Sequence variants of a minibinder designed against Ereboglobus adenylate kinase

The target was adenylate kinase from Ereboglobus, an enzyme that interconverts adenine nucleotides; the sequence used may represent a single domain. The binding site combined several largely nonpolar β-strands with the helices and loops around them.

Target sequence: MLQLSSLNQEHVSPTGLIRQEISRHTPLGQKAEAAARRGQSPSGETVTAIMRRWFWARKPDAGFALTGFPATLLQAKVFDEWLDARGESLDGVIDAADANDTASRHVVNHYRAHGLLLDDEALAPVLAK

Starting binder sequence: LNYVLLKLPAGAAPGGRPTREEIIRFFLQIAPKIYKDVERDKEIAAELLGIMTPEELEEELNN

Modelled complex:
Amino acid sequence: MLQLSSLNQEHVSPTGLIRQEISRHTPLGQKAEAAARRGQSPSGETVTAIMRRWFWARKPDAGFALTGFPATLLQAKVFDEWLDARGESLDGVIDAADANDTASRHVVNHYRAHGLLLDDEALAPVLAK
Amino acid sequence: LNYVLLKLPAGAAPGGRPTREEIIRFFLQIAPKIYKDVERDKEIAAELLGIMTPEELEEELNN
């Protein structure tokens, strides 16, 4: 049996990337830090810019598991455009079924319409947590 | 956690395009890290946005 070795597997999220931008003292990190000093979350524009920087810096052969972005249908369409621009596509989307807000339902419906949603009984023990 | 977008690394699917089973296996391998990271993110957000005094927050930001 061939063992699959994990190459370039990485969990990516806006929070993790924001911490990296802050740690590296970038302009985007400074914007996020300023918002936090006011007790505020970063703007959607700031989040999108940080995600864009990550996306275009990643090597094309690297995999990812992405959470927390896209958070809206608009962001999902923007991410589609980034993937198309690099000749890439997602392999699948797992609906964790924790979200019931309108924006999340639009994002899930978007990926369902593209045939990307995966469902399997093997997922139930992990997703129930 | 709402949903997880997945892209397998090159070479994880010997036949080129990942099968449904390969994609699910990839997710199951990384899921523990995802949930750990989500919990850490909640703690960080709480520290930065809502429970630190102005003095504590200023000290944290000056490090």

All structures were computed, and the effect of each swap was inferred from those predictions rather than measured. In the 63-residue starting design, a strand running from Y3 to K7 formed backbone hydrogen bonds with target F64 and L66 on one side and target D91, G92 and I94 on the other. A loop then led into a long first helix that lay across the target, followed by a second helix. Below, residues belong to the binder unless identified as the target's.

The K7L/L49I variant was set against the starting design, and its predicted binding was indistinguishable. In the strand, K7 had formed a salt bridge with target E88 and a hydrogen bond to the backbone of target S89. Leucine lost both but kept the backbone pairing with target F64, suggesting that the charge was dispensable here. In the first helix, I49 only grazed target A36 and G39, whereas L49 had rested against target G39 and Q40. The starting design was retained.

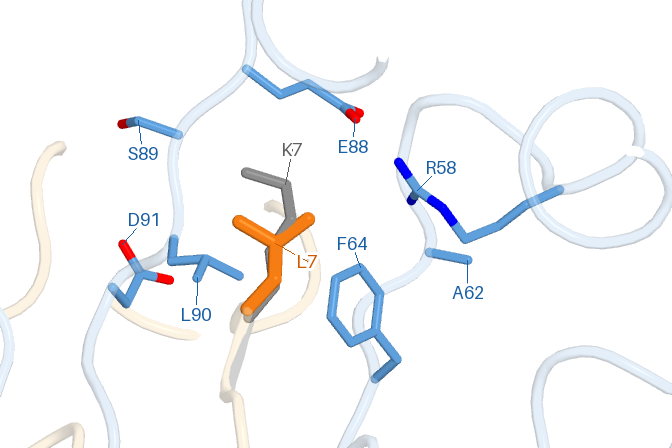
K7L beside target F64, E88 and S89, with the old side chain in gray, the new one in orange and target residues in blue. These views use one predicted model apiece and draw its polar contacts as dashes; the description keeps to bonds found in a majority of the models.

The L5D/I34R variant was predicted to bind far worse and was discarded. The strand residue L5 had occupied a hydrophobic pocket formed by target L66, P70, F79, L90, V93 and Y111. Aspartate hydrogen-bonded to target Y111 but no longer reached target P70, F79 or V93, and the binder shifted. In the first helix, R34 still touched target H11. Burial of a charge in the pocket was a likely cause, although the swaps were not tested separately.

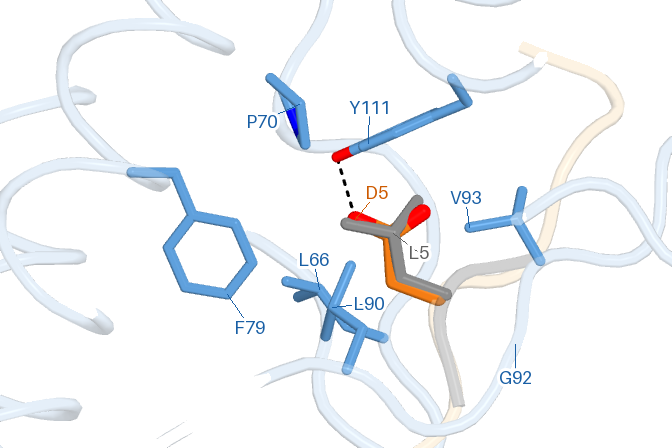
L5D among target L66, P70, F79, L90, V93 and Y111.

For F26W/L57F, modelled binding was on a par with the starting design, which remained in place. Tryptophan in the first helix preserved the contacts of F26 with target Q9 and F64 and also reached target A65, so a larger ring appeared to fit without clear benefit. Position 57, in the second helix, made no consistent contact with either side chain.

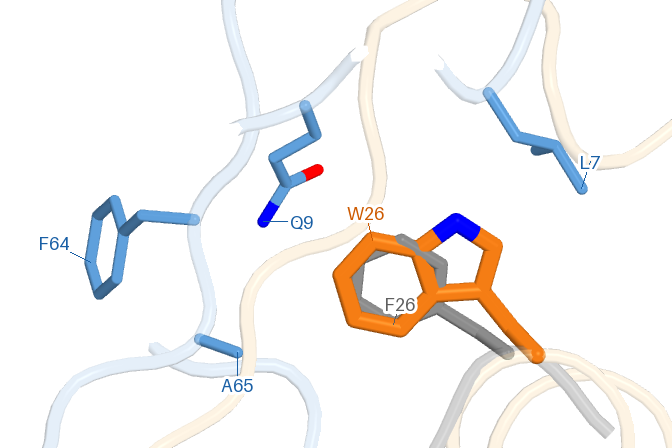
F26W with target L7, Q9, F64 and A65.

When D37N/A45V was compared with the starting design, its predicted binding was superior, and it became the best design so far. Both swaps lay in the first helix. N37 kept the hydrogen bond to target H11 while shedding a negative charge. V45 brushed target T15, where alanine had made no steady contact, and nearby L48 came against target I22. A closer fit of this end of the helix may have contributed, but neither swap could be credited alone.

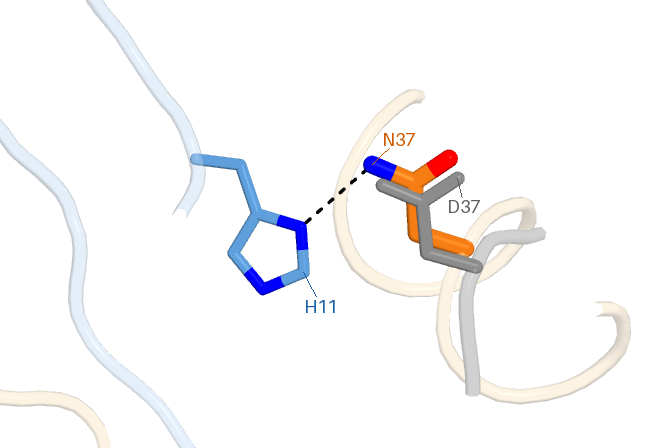
D37N next to target H11.

The P14K/Y35R variant was expected to bind better than the best design so far, and both swaps were carried forward. Loop position 14 had no steady target contact before or after. In the first helix, arginine retained the hydrogen bond that tyrosine had made to the backbone of target V126 and also lay against target L127. L1 likewise gained contact with target L127, while other contacts at the binder's N terminus were lost, leaving the source of the gain uncertain.

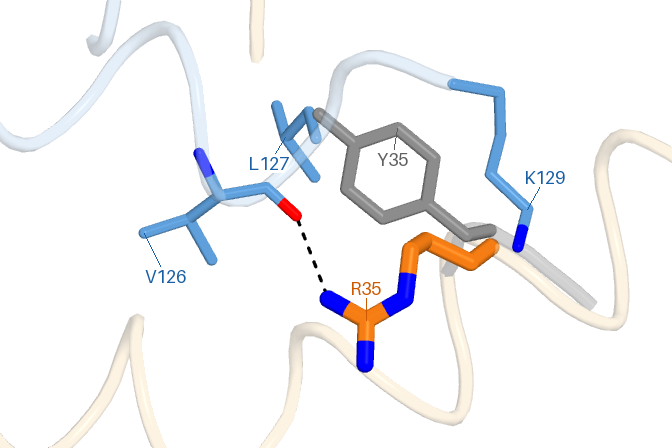
Y35R near target V126, L127 and K129.

Binding was next computed for R35E/T53S, and the result was parity with the best design so far. E35 gave up the interactions with target V126 and L127 and only skimmed target K129, while loop position 53 remained without steady contact. The arginine's contacts therefore seemed inessential, which cautioned against attributing the preceding gain to them. Neither swap was kept.

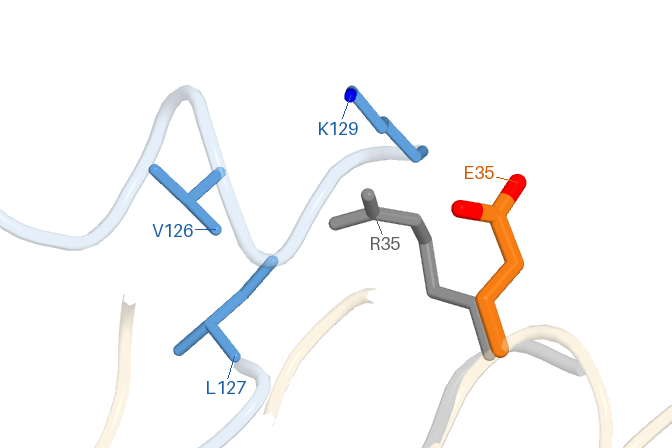
R35E near target V126, L127 and K129.

Set against the best design so far, A10V/L48Y had inferior predicted binding and was dropped. V10 preserved the loop's backbone hydrogen bond with target D61. In the first helix, Y48 met target A36 instead of target I22, while D41 lost its hydrogen bond to target S13 and I44 parted from target T15. The bulkier ring may have unsettled this stretch of helix, though a cost from valine was not excluded.

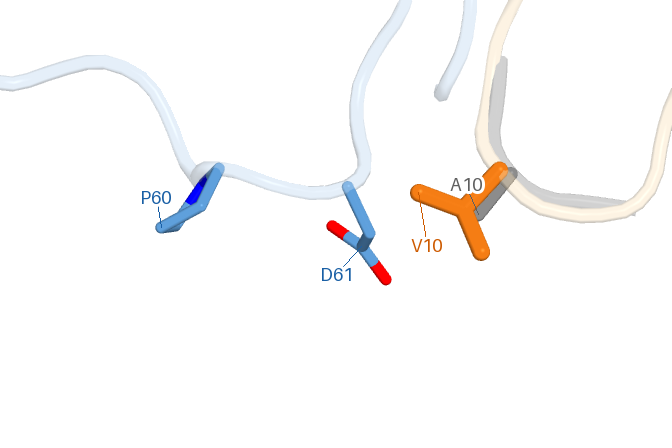
A10V beside target P60 and D61.

The L6N/F27P variant bound far worse in the prediction and was rejected. N6 maintained the strand's backbone pairing but lacked leucine's nonpolar contacts with target A65 and I94. In the first helix, F27 had nestled among target I94, L123, V126 and L127, of which proline reached only I94. Both swaps thus removed hydrophobic surface from the same region, and proline, which has no backbone amide hydrogen, may also have distorted the helix.

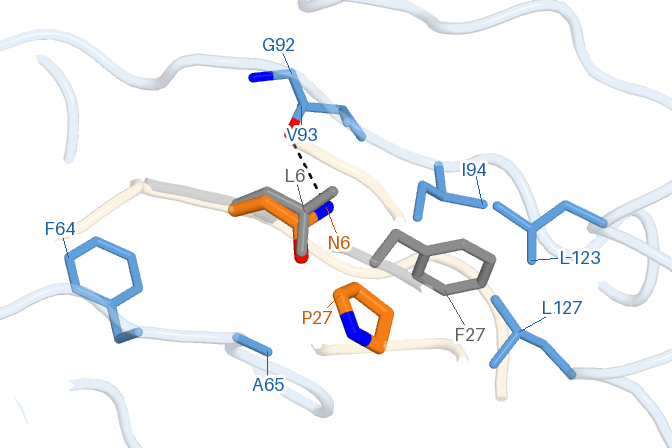
L6N and F27P with target A65, G92, I94, L123 and L127.

For A12L/F26L, the computed result was a loss of binding relative to the best design so far, and the swaps were not retained. In the loop, L12 settled against target L4, which alanine had only grazed. L26 kept contact with target Q9 but lost target F64, and I30 and I34 also lost contacts. Since tryptophan had been tolerated, position 26 plausibly favored an aromatic ring able to reach target F64.

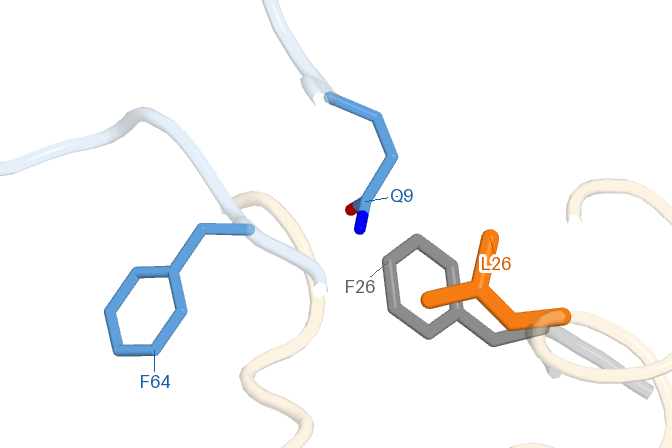
F26L beside target Q9 and F64.

The V4I/K7L variant was compared with the best design so far, and its modelled binding was inferior. The binder shifted, and its strand appeared to slip by one residue. I4 left target A65, T67 and I94 for target S104, V107 and V108, formerly the partners of Y3, while L7 took up the backbone bonds that L6 had made with target D91 and G92. Because K7L had been tolerated earlier, the extra bulk at position 4 was suspect, perhaps aided by loss of the lysine's salt bridge. The variant was set aside.

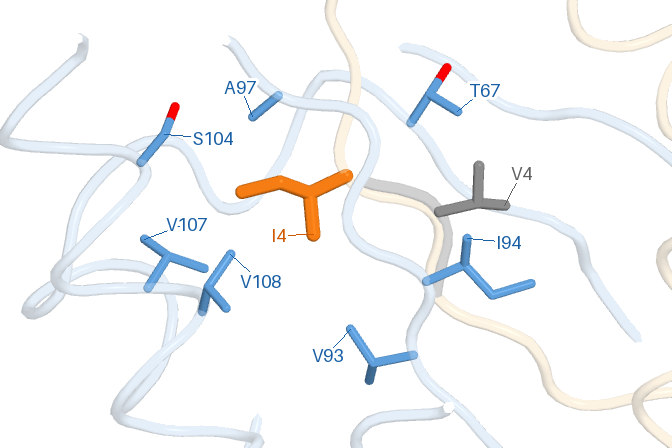
V4I with target T67, I94, A97, S104, V107 and V108.

The L8I/R20M variant was predicted to bind much worse and was not pursued. In the loop, I8 retained a backbone hydrogen bond to target D91 but no longer rested against that residue. Early in the first helix, M20 touched target L118 as arginine had. Elsewhere, the K7 salt bridge and some contacts of L1 and N2 disappeared. These modest changes did not readily explain so large a loss.

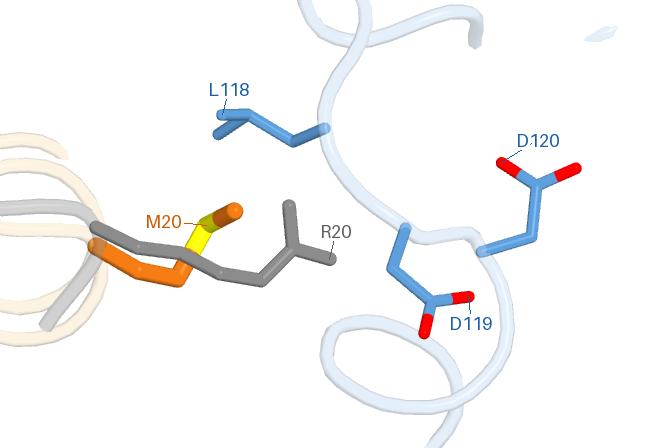
R20M near target L118, D119 and D120.

Modelled binding for A10L/I34N showed a large loss relative to the best design so far, which was again retained. L10 kept the loop's interactions with target D61. I34 had by now been lodged against target H11, A65 and L127, whereas asparagine made no steady contact, and the binder moved on the target. Removal of a hydrophobic anchor was a likely explanation, although both variants that enlarged A10 had fared worse.

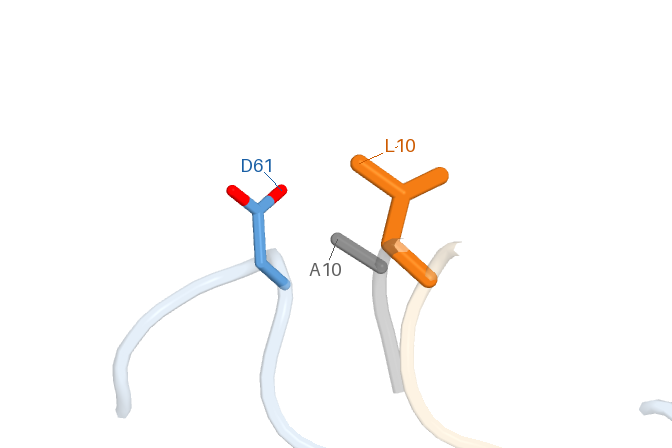
A10L beside target D61.

When R20K/F27L was set against the best design so far, predicted binding was indistinguishable, and the swaps were not adopted. K20 kept a positive charge but only lightly touched target L118 and D120. L27 stayed against target I94 while losing target L123, V126 and L127. An aromatic ring thus appeared unnecessary at position 27 when a nonpolar, helix-favoring residue took its place.

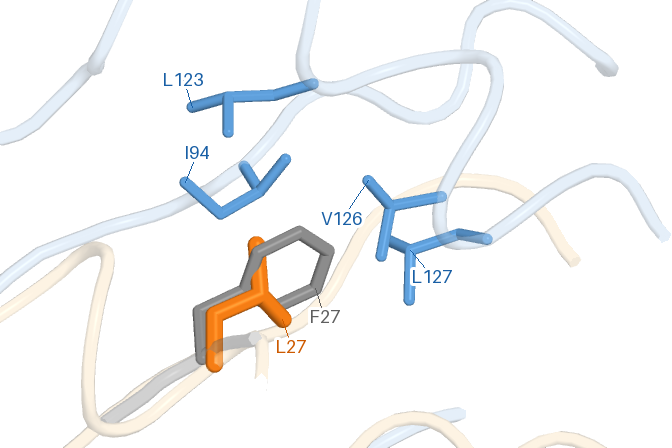
F27L among target I94, L123, V126 and L127.

The F27V/L61E variant was expected to bind worse and was discarded. V27 touched target I94 and L123, so its own contacts did not explain why this variant fared worse than the one with leucine. Valine is β-branched and less suited to a helix, which would fit the results with both leucine and proline. Position 61 in the second helix made no steady target contact, but a charge there might have disturbed the binder's fold.

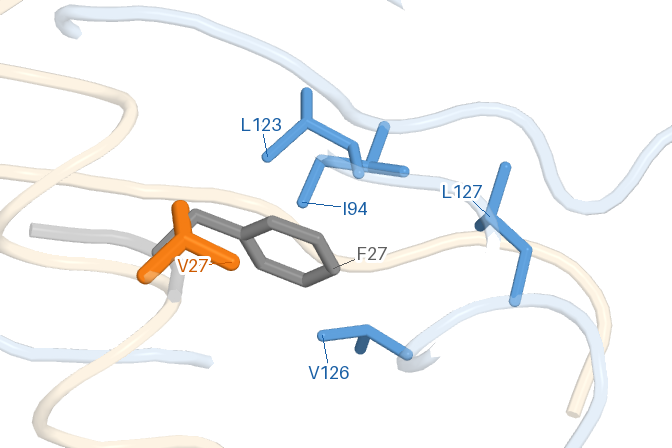
F27V among target I94, L123, V126 and L127.

For D41Y/L48H, both in the first helix, the prediction was a loss of binding, and the best design so far stood. Y41 lay against target T15 and G16 but lacked aspartate's hydrogen bond to target S13. H48 lost the contact with target I22, and I44 again parted from target T15. The same interactions had vanished in the variant containing L48Y, suggesting that they helped to seat this end of the helix.

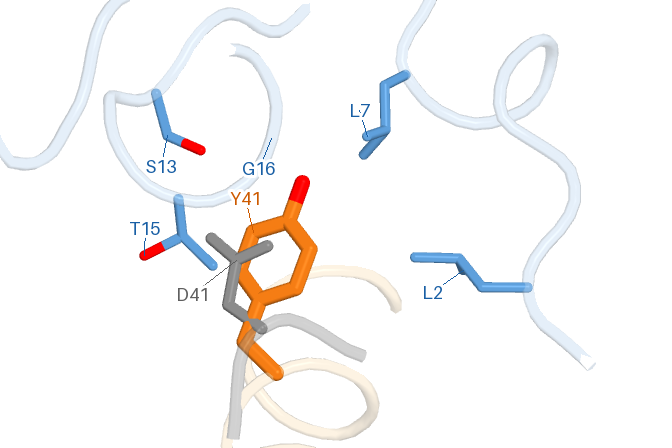
D41Y near target S13, T15 and G16.

The R25E/I30M variant was weighed against the best design so far, and its predicted binding was superior, so both swaps were carried forward. In the first helix, R25 had made no steady contact, whereas E25 lay against target M1 and L2. The longer, flexible M30 kept target H11 and A65 and extended to target Q9 and E10. P9 and F26 also met target L4, and E22 met target L2. The pair appeared to draw the target's N-terminal segment into the interface, though their shares were not resolved.

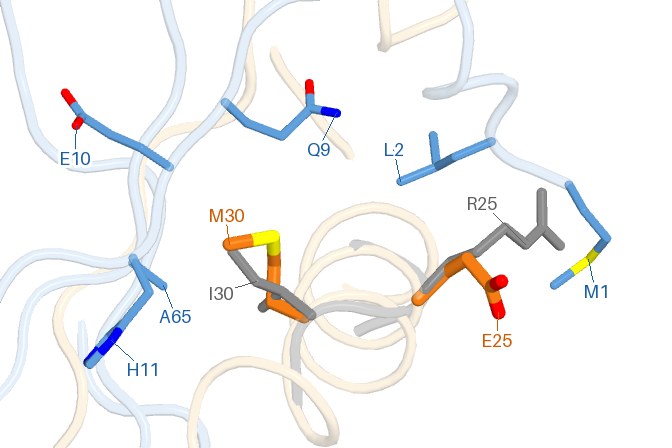
I30M and R25E with target M1, L2, Q9, E10, H11 and A65.

The V4A/I34V variant was computed to bind worse than this new best design and was rejected. A4 kept its backbone pairing with target I94 but lost side-chain contact with target A65 and T67. V34 still touched target H11 but fell short of target A65 and L127. Both swaps shortened nonpolar side chains, probably leaving the space around target A65 underfilled.

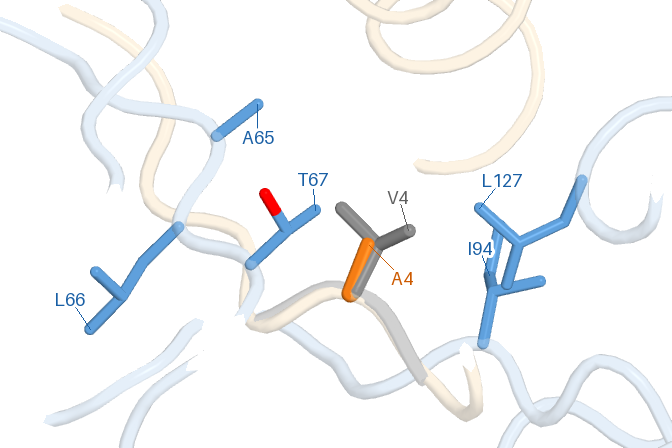
V4A with target A65, T67, I94 and L127.

The best design overall combined D37N/A45V, P14K/Y35R and R25E/I30M. It was predicted to bind far better than the starting design, and its interface was modelled with confidence.

Final binder sequence: LNYVLLKLPAGAAKGGRPTREEIIEFFLQMAPKIRKNVERDKEIVAELLGIMTPEELEEELNN

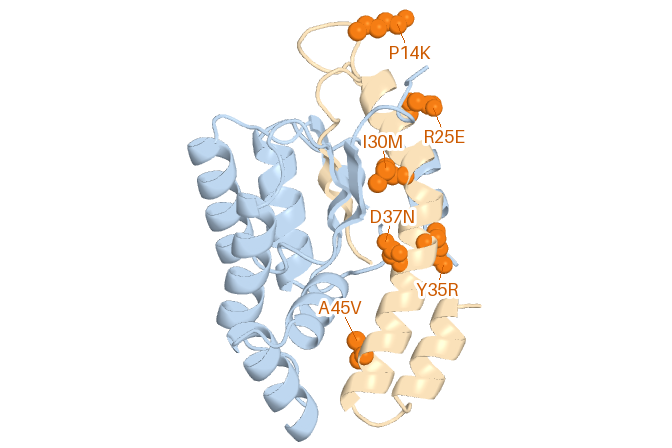
The final complex, with the target in pale blue, the binder in pale orange and side chains that differ from the start as orange spheres.

Taken together, and allowing that swaps were always made in pairs, the predictions favored a binder strand paired with target strands on both sides, with valine at position 4, leucine at 5 in the hydrophobic pocket, and leucine at 6 against target A65 and I94. Along the first helix they favored an aromatic residue at 26, phenylalanine or leucine at 27, and isoleucine at 34, followed by short hydrogen-bonding side chains at 37 and 41 and leucine at 48. Glutamate at 25 together with methionine at 30 suited the target's N-terminal segment, while position 35 tolerated either charge. The predictions disfavored variants that put polar or charged residues at 5, 6 or 34, resized V4, shortened I34, enlarged A10, placed proline or valine at 27, introduced rings at 41 or 48, or combined L8I with R20M.